The target is an antibiotic biosynthesis monooxygenase from FCB group bacteria.

Target sequence: MDQSVYWNLELHIKPEKKDTLQSLIDDMSASTKENEAGTLNYEWQVNEDMTECHIFERYTDSDALMVHLGNFQANFAERFFGILDIKRWQVYGNPNDQVKETLGSMGAQFLGRAGGFSR

Starting nanobody, numbered sequentially along the chain: QVQLQESGGGLVQAGGSLRLSCAASGRTISNYPMGWFRQAPGKEREFVAAISANGGLTKYVDSVKGRFTISRDNSKNTVYLEMNSLKPEDTAVYYCGAYNPLLPYSSLGDDVDYWGQGTQVTVSS

The predicted pose of the binder on its target:
Amino acid sequence: MDQSVYWNLELHIKPEKKDTLQSLIDDMSASTKENEAGTLNYEWQVNEDMTECHIFERYTDSDALMVHLGNFQANFAERFFGILDIKRWQVYGNPNDQVKETLGSMGAQFLGRAGGFSR
Amino acid sequence: QVQLQESGGGLVQAGGSLRLSCAASGRTISNYPMGWFRQAPGKEREFVAAISANGGLTKYVDSVKGRFTISRDNSKNTVYLEMNSLKPEDTAVYYCGAYNPLLPYSSLGDDVDYWGQGTQVTVSS
């Protein structure tokens, strides 16, 4: 059974901070790639005028996600929320109760799988 | 559910030292920033110290800076508060707490997700 947890996090870029976003992306991506084998996708997208940012994130399981959250808190949360505001956060896959409590208290919504497949 | 249990409290003379421990069970706390708090009789619970999940960042209330040290040992699922140069005004029930790991470092204050049971520290003059 697939235990992955994943989402496309939708964010607004603070206009006065947009010139600082690329360095945050680079730093977070490098750290995540080096330290988090359980983070399978970590893909940042921005629109042409740099007003919107999306992050596609996919984690092997809930434990892998909690590792990412610990690293995020320790190293990046201050910078991240200084530049970005969460617009929409809908979580897919098979989050355990810990993930539901943690992300839900911060405004995430959870949608259950209704069908389909993944190759 | 994280269950937190403090220990190491007791009666100590002014100028003395104590080391508090907070053992976690149910879940590992290695992913959680952690804090210590205290509540004196008739007062609201106040922030004492916080430590980031990886231990790299620490924060203290001004009245304990230089005297108290927060640390963690994630392999033992435990957080510590080393208290030196204790004063009568340090008398309180001390609690540990676990923060939401999405909170930025600057927001680590009184809002914890899980609280411990508390341990009494009494500093006599």

All structures and binding effects described here are computed predictions, and none has been tested experimentally.

## Candidate 1: R27Y

What happens when tyrosine replaces R27 in the binder's CDR1?

R27Y is computed to be favorable and is carried forward. The arginine lies against target Q98 and forms a salt bridge with target E101. Tyrosine rests against both, hydrogen bonding to E101 and to the backbone of Q98. This broader fit may outweigh the loss of the charge pair.

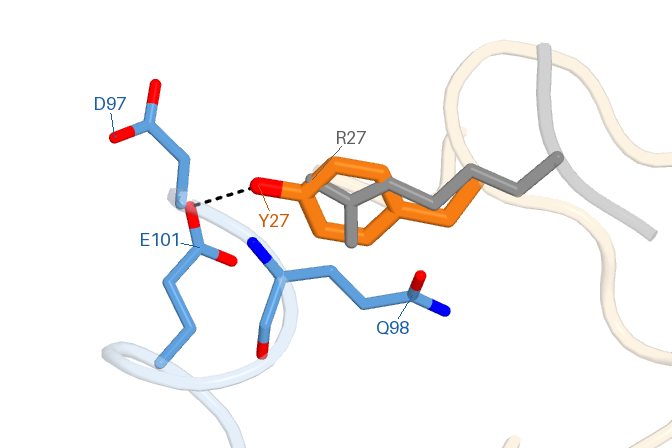
R27Y beside target D97, Q98 and E101, with the old side chain gray, the new one orange and target residues blue. Throughout, dashed lines are the polar contacts of just the one model drawn; the description keeps to bonds found in a majority of the models.

## Candidate 2: Y105L

How does the binder fare with leucine in place of Y105 in CDR3?

Y105L scores far below the best design so far and is dropped. The tyrosine only grazes target Q73 and E78, and the mutant cannot be placed reliably on the target, so contacts do not explain the loss.

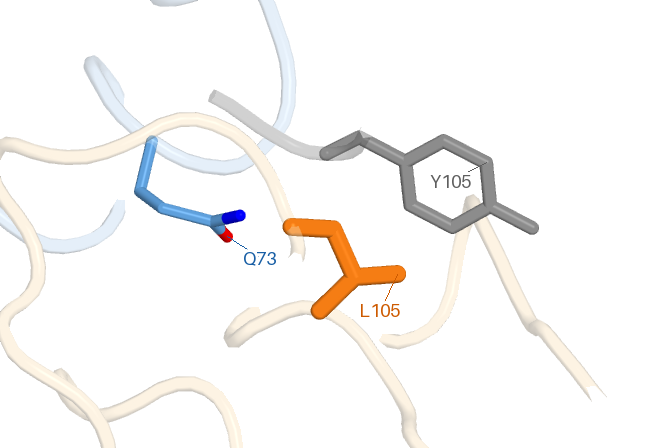
Y105L near target Q73.

## Candidate 3: Y32L and P104H

What comes of pairing Y32L in CDR1 with P104H in CDR3?

Predicted affinity is much lower, and neither mutation is kept. Binder Y32 touches target M66 and hydrogen bonds to target Q98 and T102, bonds a leucine side chain cannot make. Binder P104 nestles against target A77, E78 and F81, where the larger histidine may fit poorly. No dependable complex emerges, and either change could be responsible.

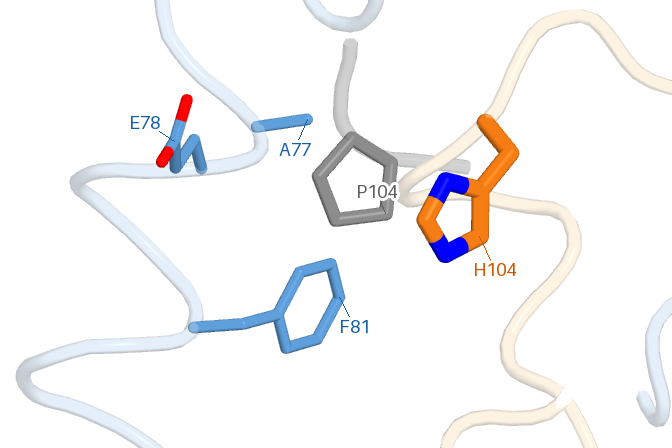
P104H with target A77, E78 and F81.

## Candidate 4: S52A

What if S52 in the binder's CDR2 loses its hydroxyl?

S52A is predicted to be very damaging here and is set aside. The serine makes only marginal contact with target Q73, and the mutant's placement is uncertain, leaving the cause unclear.

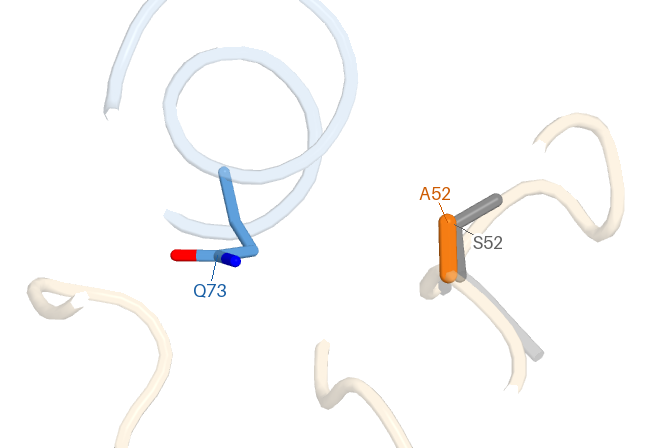
S52A near target Q73.

## Candidate 5: S52A and Y105L

How do S52A and Y105L behave together?

The pair is computed to be strongly unfavorable, so the best design so far still carries only R27Y. Binder A52 now rests on target A74, while L105 brushes target Q73. Binder S106 loses its hydrogen bond to target E78, which may contribute to the decline.

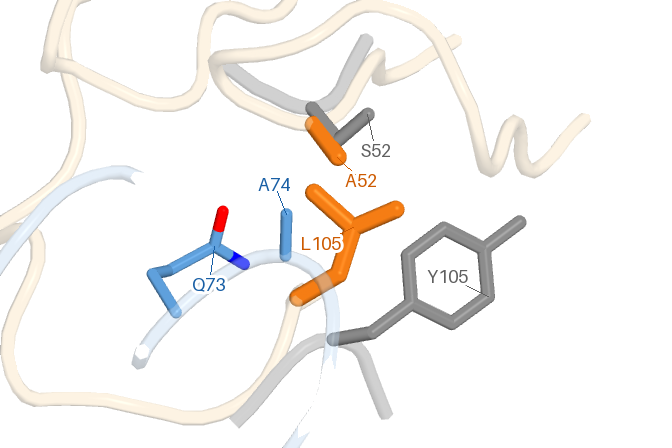
S52A and Y105L with target Q73 and A74.

## Candidate 6: Y27Q and L103T

What do Y27Q in CDR1 and L103T in CDR3 do?

This candidate is expected to be a much weaker binder and is discarded. Glutamine removes the ring that lies against target Q98 and E101, and threonine shortens the hydrophobic side chain that meets target M106. Lost packing is a plausible cause, although the new contacts cannot be modeled with confidence.

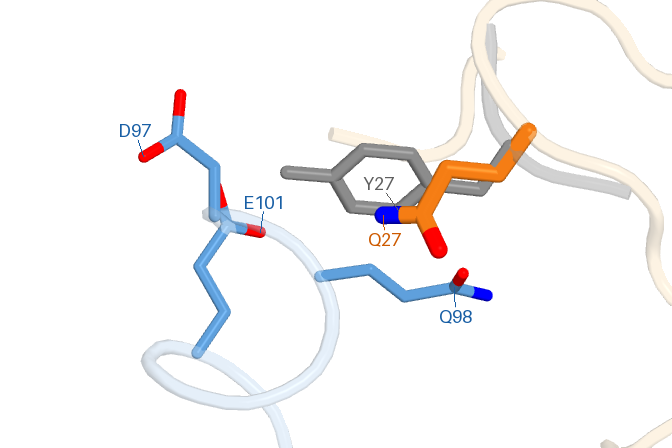
Y27Q laid onto the earlier design's pose, with target D97, Q98 and E101.

## Candidate 7: N100D, P101L and P104R

How does CDR3 respond to N100D, P101L and P104R?

The trio scores far below the best design so far and is not retained. Binder N100 hydrogen bonds to target S105 and the backbone of target T102, and aspartate lacks its side-chain donor. Binder P101 sits against target L69 and T102, and P104 against target A77, E78 and F81. Replacing both prolines may also loosen the loop, but there is no reliable structure to check.

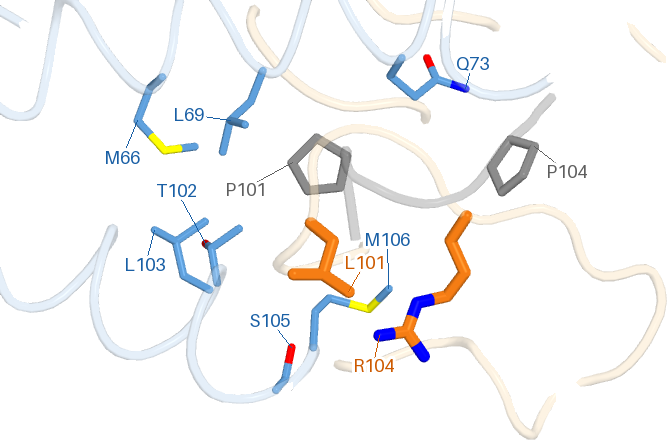
P101L and P104R laid onto the earlier design's pose, with target residues including L69, Q73, T102 and M106.

## Candidate 8: L57K and Y105L

What happens when L57K in CDR2 accompanies Y105L?

Predicted affinity is higher, and both mutations join R27Y. Binder L57 hardly reaches target A74, whereas the longer lysine donates a hydrogen bond to its backbone. Binder L105, like the tyrosine, only skims target Q73 and E78. Since Y105L alone fares poorly, L57K appears to make the difference, perhaps through that new bond.

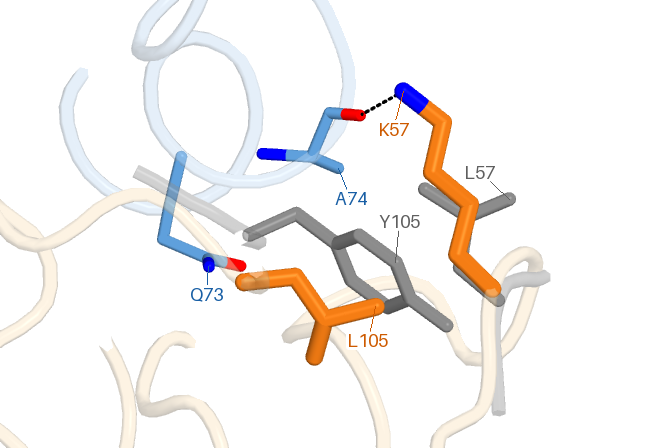
L57K and Y105L with target Q73 and A74.

## Candidate 9: A53G

What is the effect of trimming A53 in the binder's CDR2 to glycine?

A53G is computed to be highly unfavorable, so alanine stays. Its backbone hydrogen bond to target Q73 survives, but its contact with target G70 disappears. Binder N31 also loses touch with G70, and binder N54 with target A74. The methyl group probably fills the space left by the glycine in the target's helix, and may steady the loop.

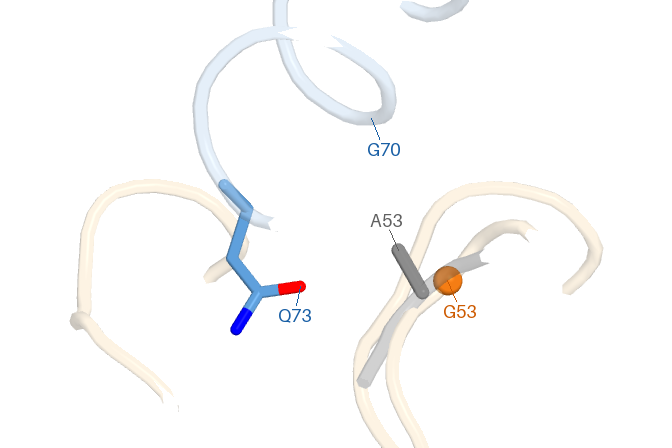
A53G with target G70 and Q73.

## Candidate 10: N31S, S52A and Y99F

What follows from one mutation in each CDR: N31S, S52A and Y99F?

The combination is predicted to be advantageous, and all three are kept. Binder S31 preserves the asparagine's contact with target M66 and the hydrogen bond to its backbone, but no longer meets target G70. Binder A52 touches target A74 less than the serine does, and neither residue at binder position 99 makes lasting target contact. Elsewhere, binder P101 gains contact with target Q73, while K57 loses its hydrogen bond. These mixed shifts neither explain the gain nor single out one mutation.

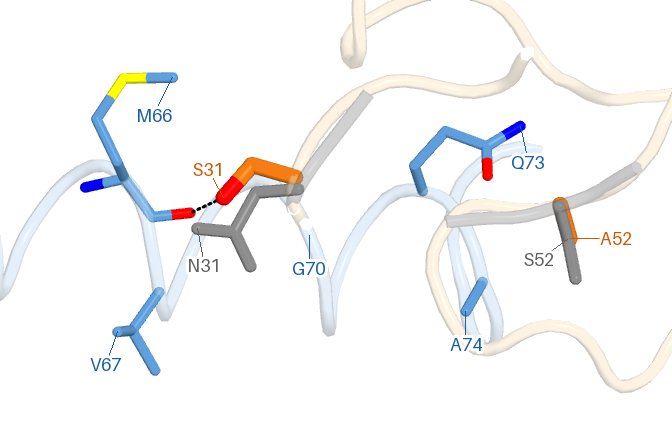
N31S and S52A with target M66, V67, G70, Q73 and A74.

## Candidate 11: Y27R, S31L and D113Q

Where do Y27R and S31L in CDR1, plus D113Q in CDR3, leave the design?

It is expected to be a far weaker binder, and the mutations are dropped. Binder Y27 hydrogen bonds to target E101, S31 to the backbone of target M66, and D113 scarcely meets target S105. Leucine may be too bulky and nonpolar beside M66, though without a trustworthy complex this remains a guess.

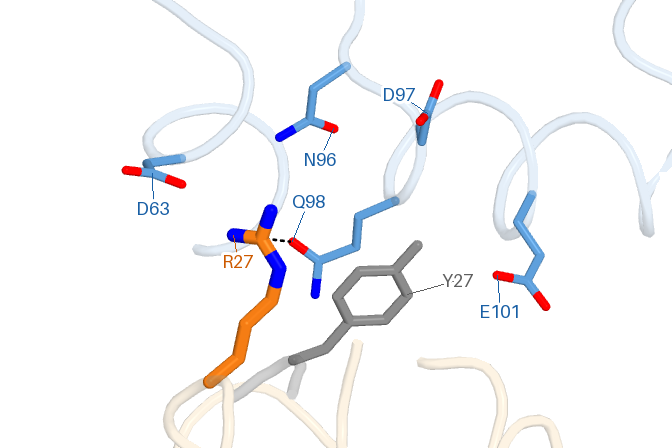
Y27R with target D63, N96, D97, Q98 and E101.

## Candidate 12: Y27R, Y32F and S107E

How does Y27R fare alongside Y32F in CDR1 and S107E in CDR3?

This candidate scores below the best design so far and is not adopted. Binder R27 keeps contact with target Q98 but not E101. Binder F32 still leans on target M66 but, lacking a hydroxyl, loses the hydrogen bonds to target Q98 and T102. Binder position 107 has no consistent target contact before or after, so the CDR1 losses seem the likelier cause.

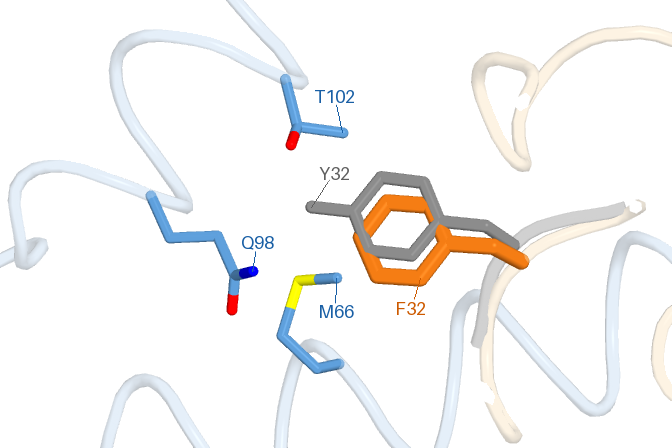
Y32F with target M66, Q98 and T102.

## Candidate 13: Y27R, A52S and L105F

What if the reversions Y27R and A52S come with L105F in CDR3?

Predicted affinity is far lower, and none is carried forward. Binder R27 forms a salt bridge with target E101, while binder positions 52 and 105 remain at the fringe of the interface. However, binder A53 and L103 lose their backbone hydrogen bonds to target Q73, and P101 loses contact with it too. A looser hold on Q73 may underlie the result.

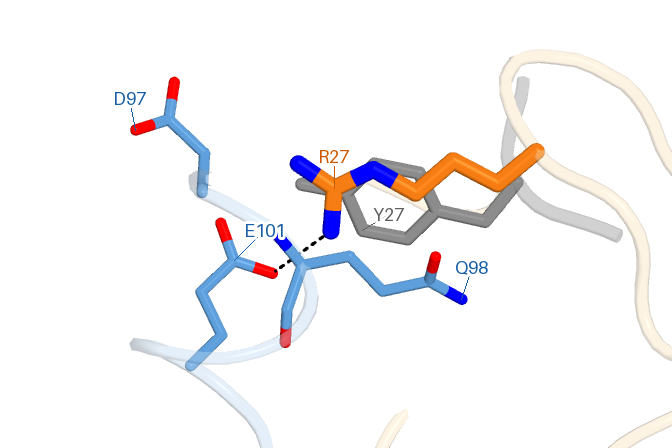
Y27R with target D97, Q98 and E101.

## Candidate 14: Y27R

What does Y27R do on its own?

It is predicted to be tolerated, scoring about level with the best design so far, which keeps Y27. A salt bridge to target E101 replaces the tyrosine's hydrogen bond and contact with target Q98 persists, although binder Y32 loses its bond to target T102. The declines in candidates 11 to 13 therefore probably involve the accompanying mutations.

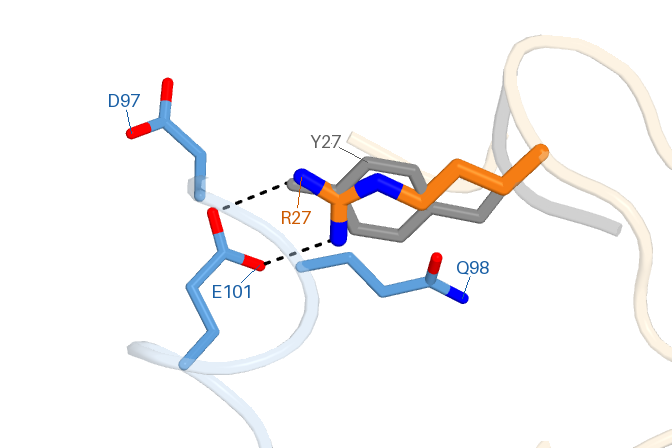
Y27R beside target D97, Q98 and E101.

## Candidate 15: N100D, P101K and D113W

What happens when CDR3 takes on N100D, P101K and D113W?

The set is predicted to be severely damaging, and the best design so far is unchanged. Binder N100 touches target M106 and hydrogen bonds to target S105 and the backbone of target T102. Binder P101 lies against target L69, Q73 and T102, while binder D113 only grazes target S105. The new charges at 100 and 101 may be costly to bury in this partly hydrophobic patch, but the mutant's placement is uncertain, and the bulky tryptophan could also contribute.

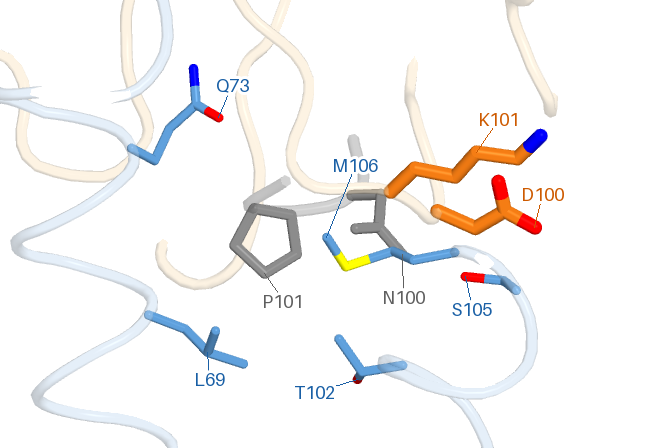
N100D and P101K with target L69, Q73, T102, S105 and M106.

## The resulting design

Which design comes out best?

Candidate 10, carrying R27Y, N31S, S52A, L57K, Y99F and Y105L, is expected to be a much stronger binder than the starting nanobody, and its interface is modeled with confidence.

Final sequence: QVQLQESGGGLVQAGGSLRLSCAASGYTISSYPMGWFRQAPGKEREFVAAIAANGGKTKYVDSVKGRFTISRDNSKNTVYLEMNSLKPEDTAVYYCGAFNPLLPLSSLGDDVDYWGQGTQVTVSS

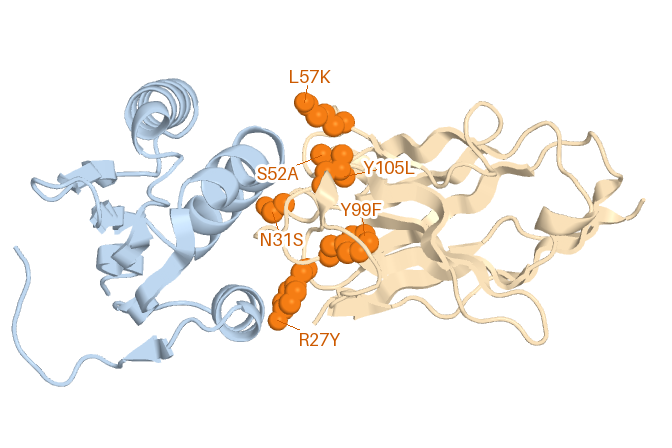
The final complex, with the target pale blue, the binder pale orange and side chains that differ from the start as orange spheres.

What does this target want from a binder?

The predictions favor a largely hydrophobic CDR3 stretch against the target's helices: binder P101 on target L69, Q73 and T102, binder L102 on target F72, W89 and M106, binder L103 on target M106, and binder P104 on target A77, E78 and F81. Hydrogen bonds surround this patch, linking binder N100 to target T102 and S105, binder S106 to target E78, binder Y114 to target E101, and the backbones of binder A53 and L103 to target Q73.

In the other binder loops, the predictions favor tyrosine at 27 (or arginine, in the final background), a small polar residue at 31, tyrosine at 32, alanine at 53, and lysine at 57 when 105 is leucine. They disfavor glycine at 53, as well as the tested combinations that replace the CDR3 prolines, remove the hydroxyl of binder Y32 or loosen the hold on target Q73. They also argue against making S52A or Y105L in isolation, since these score well only in particular combinations.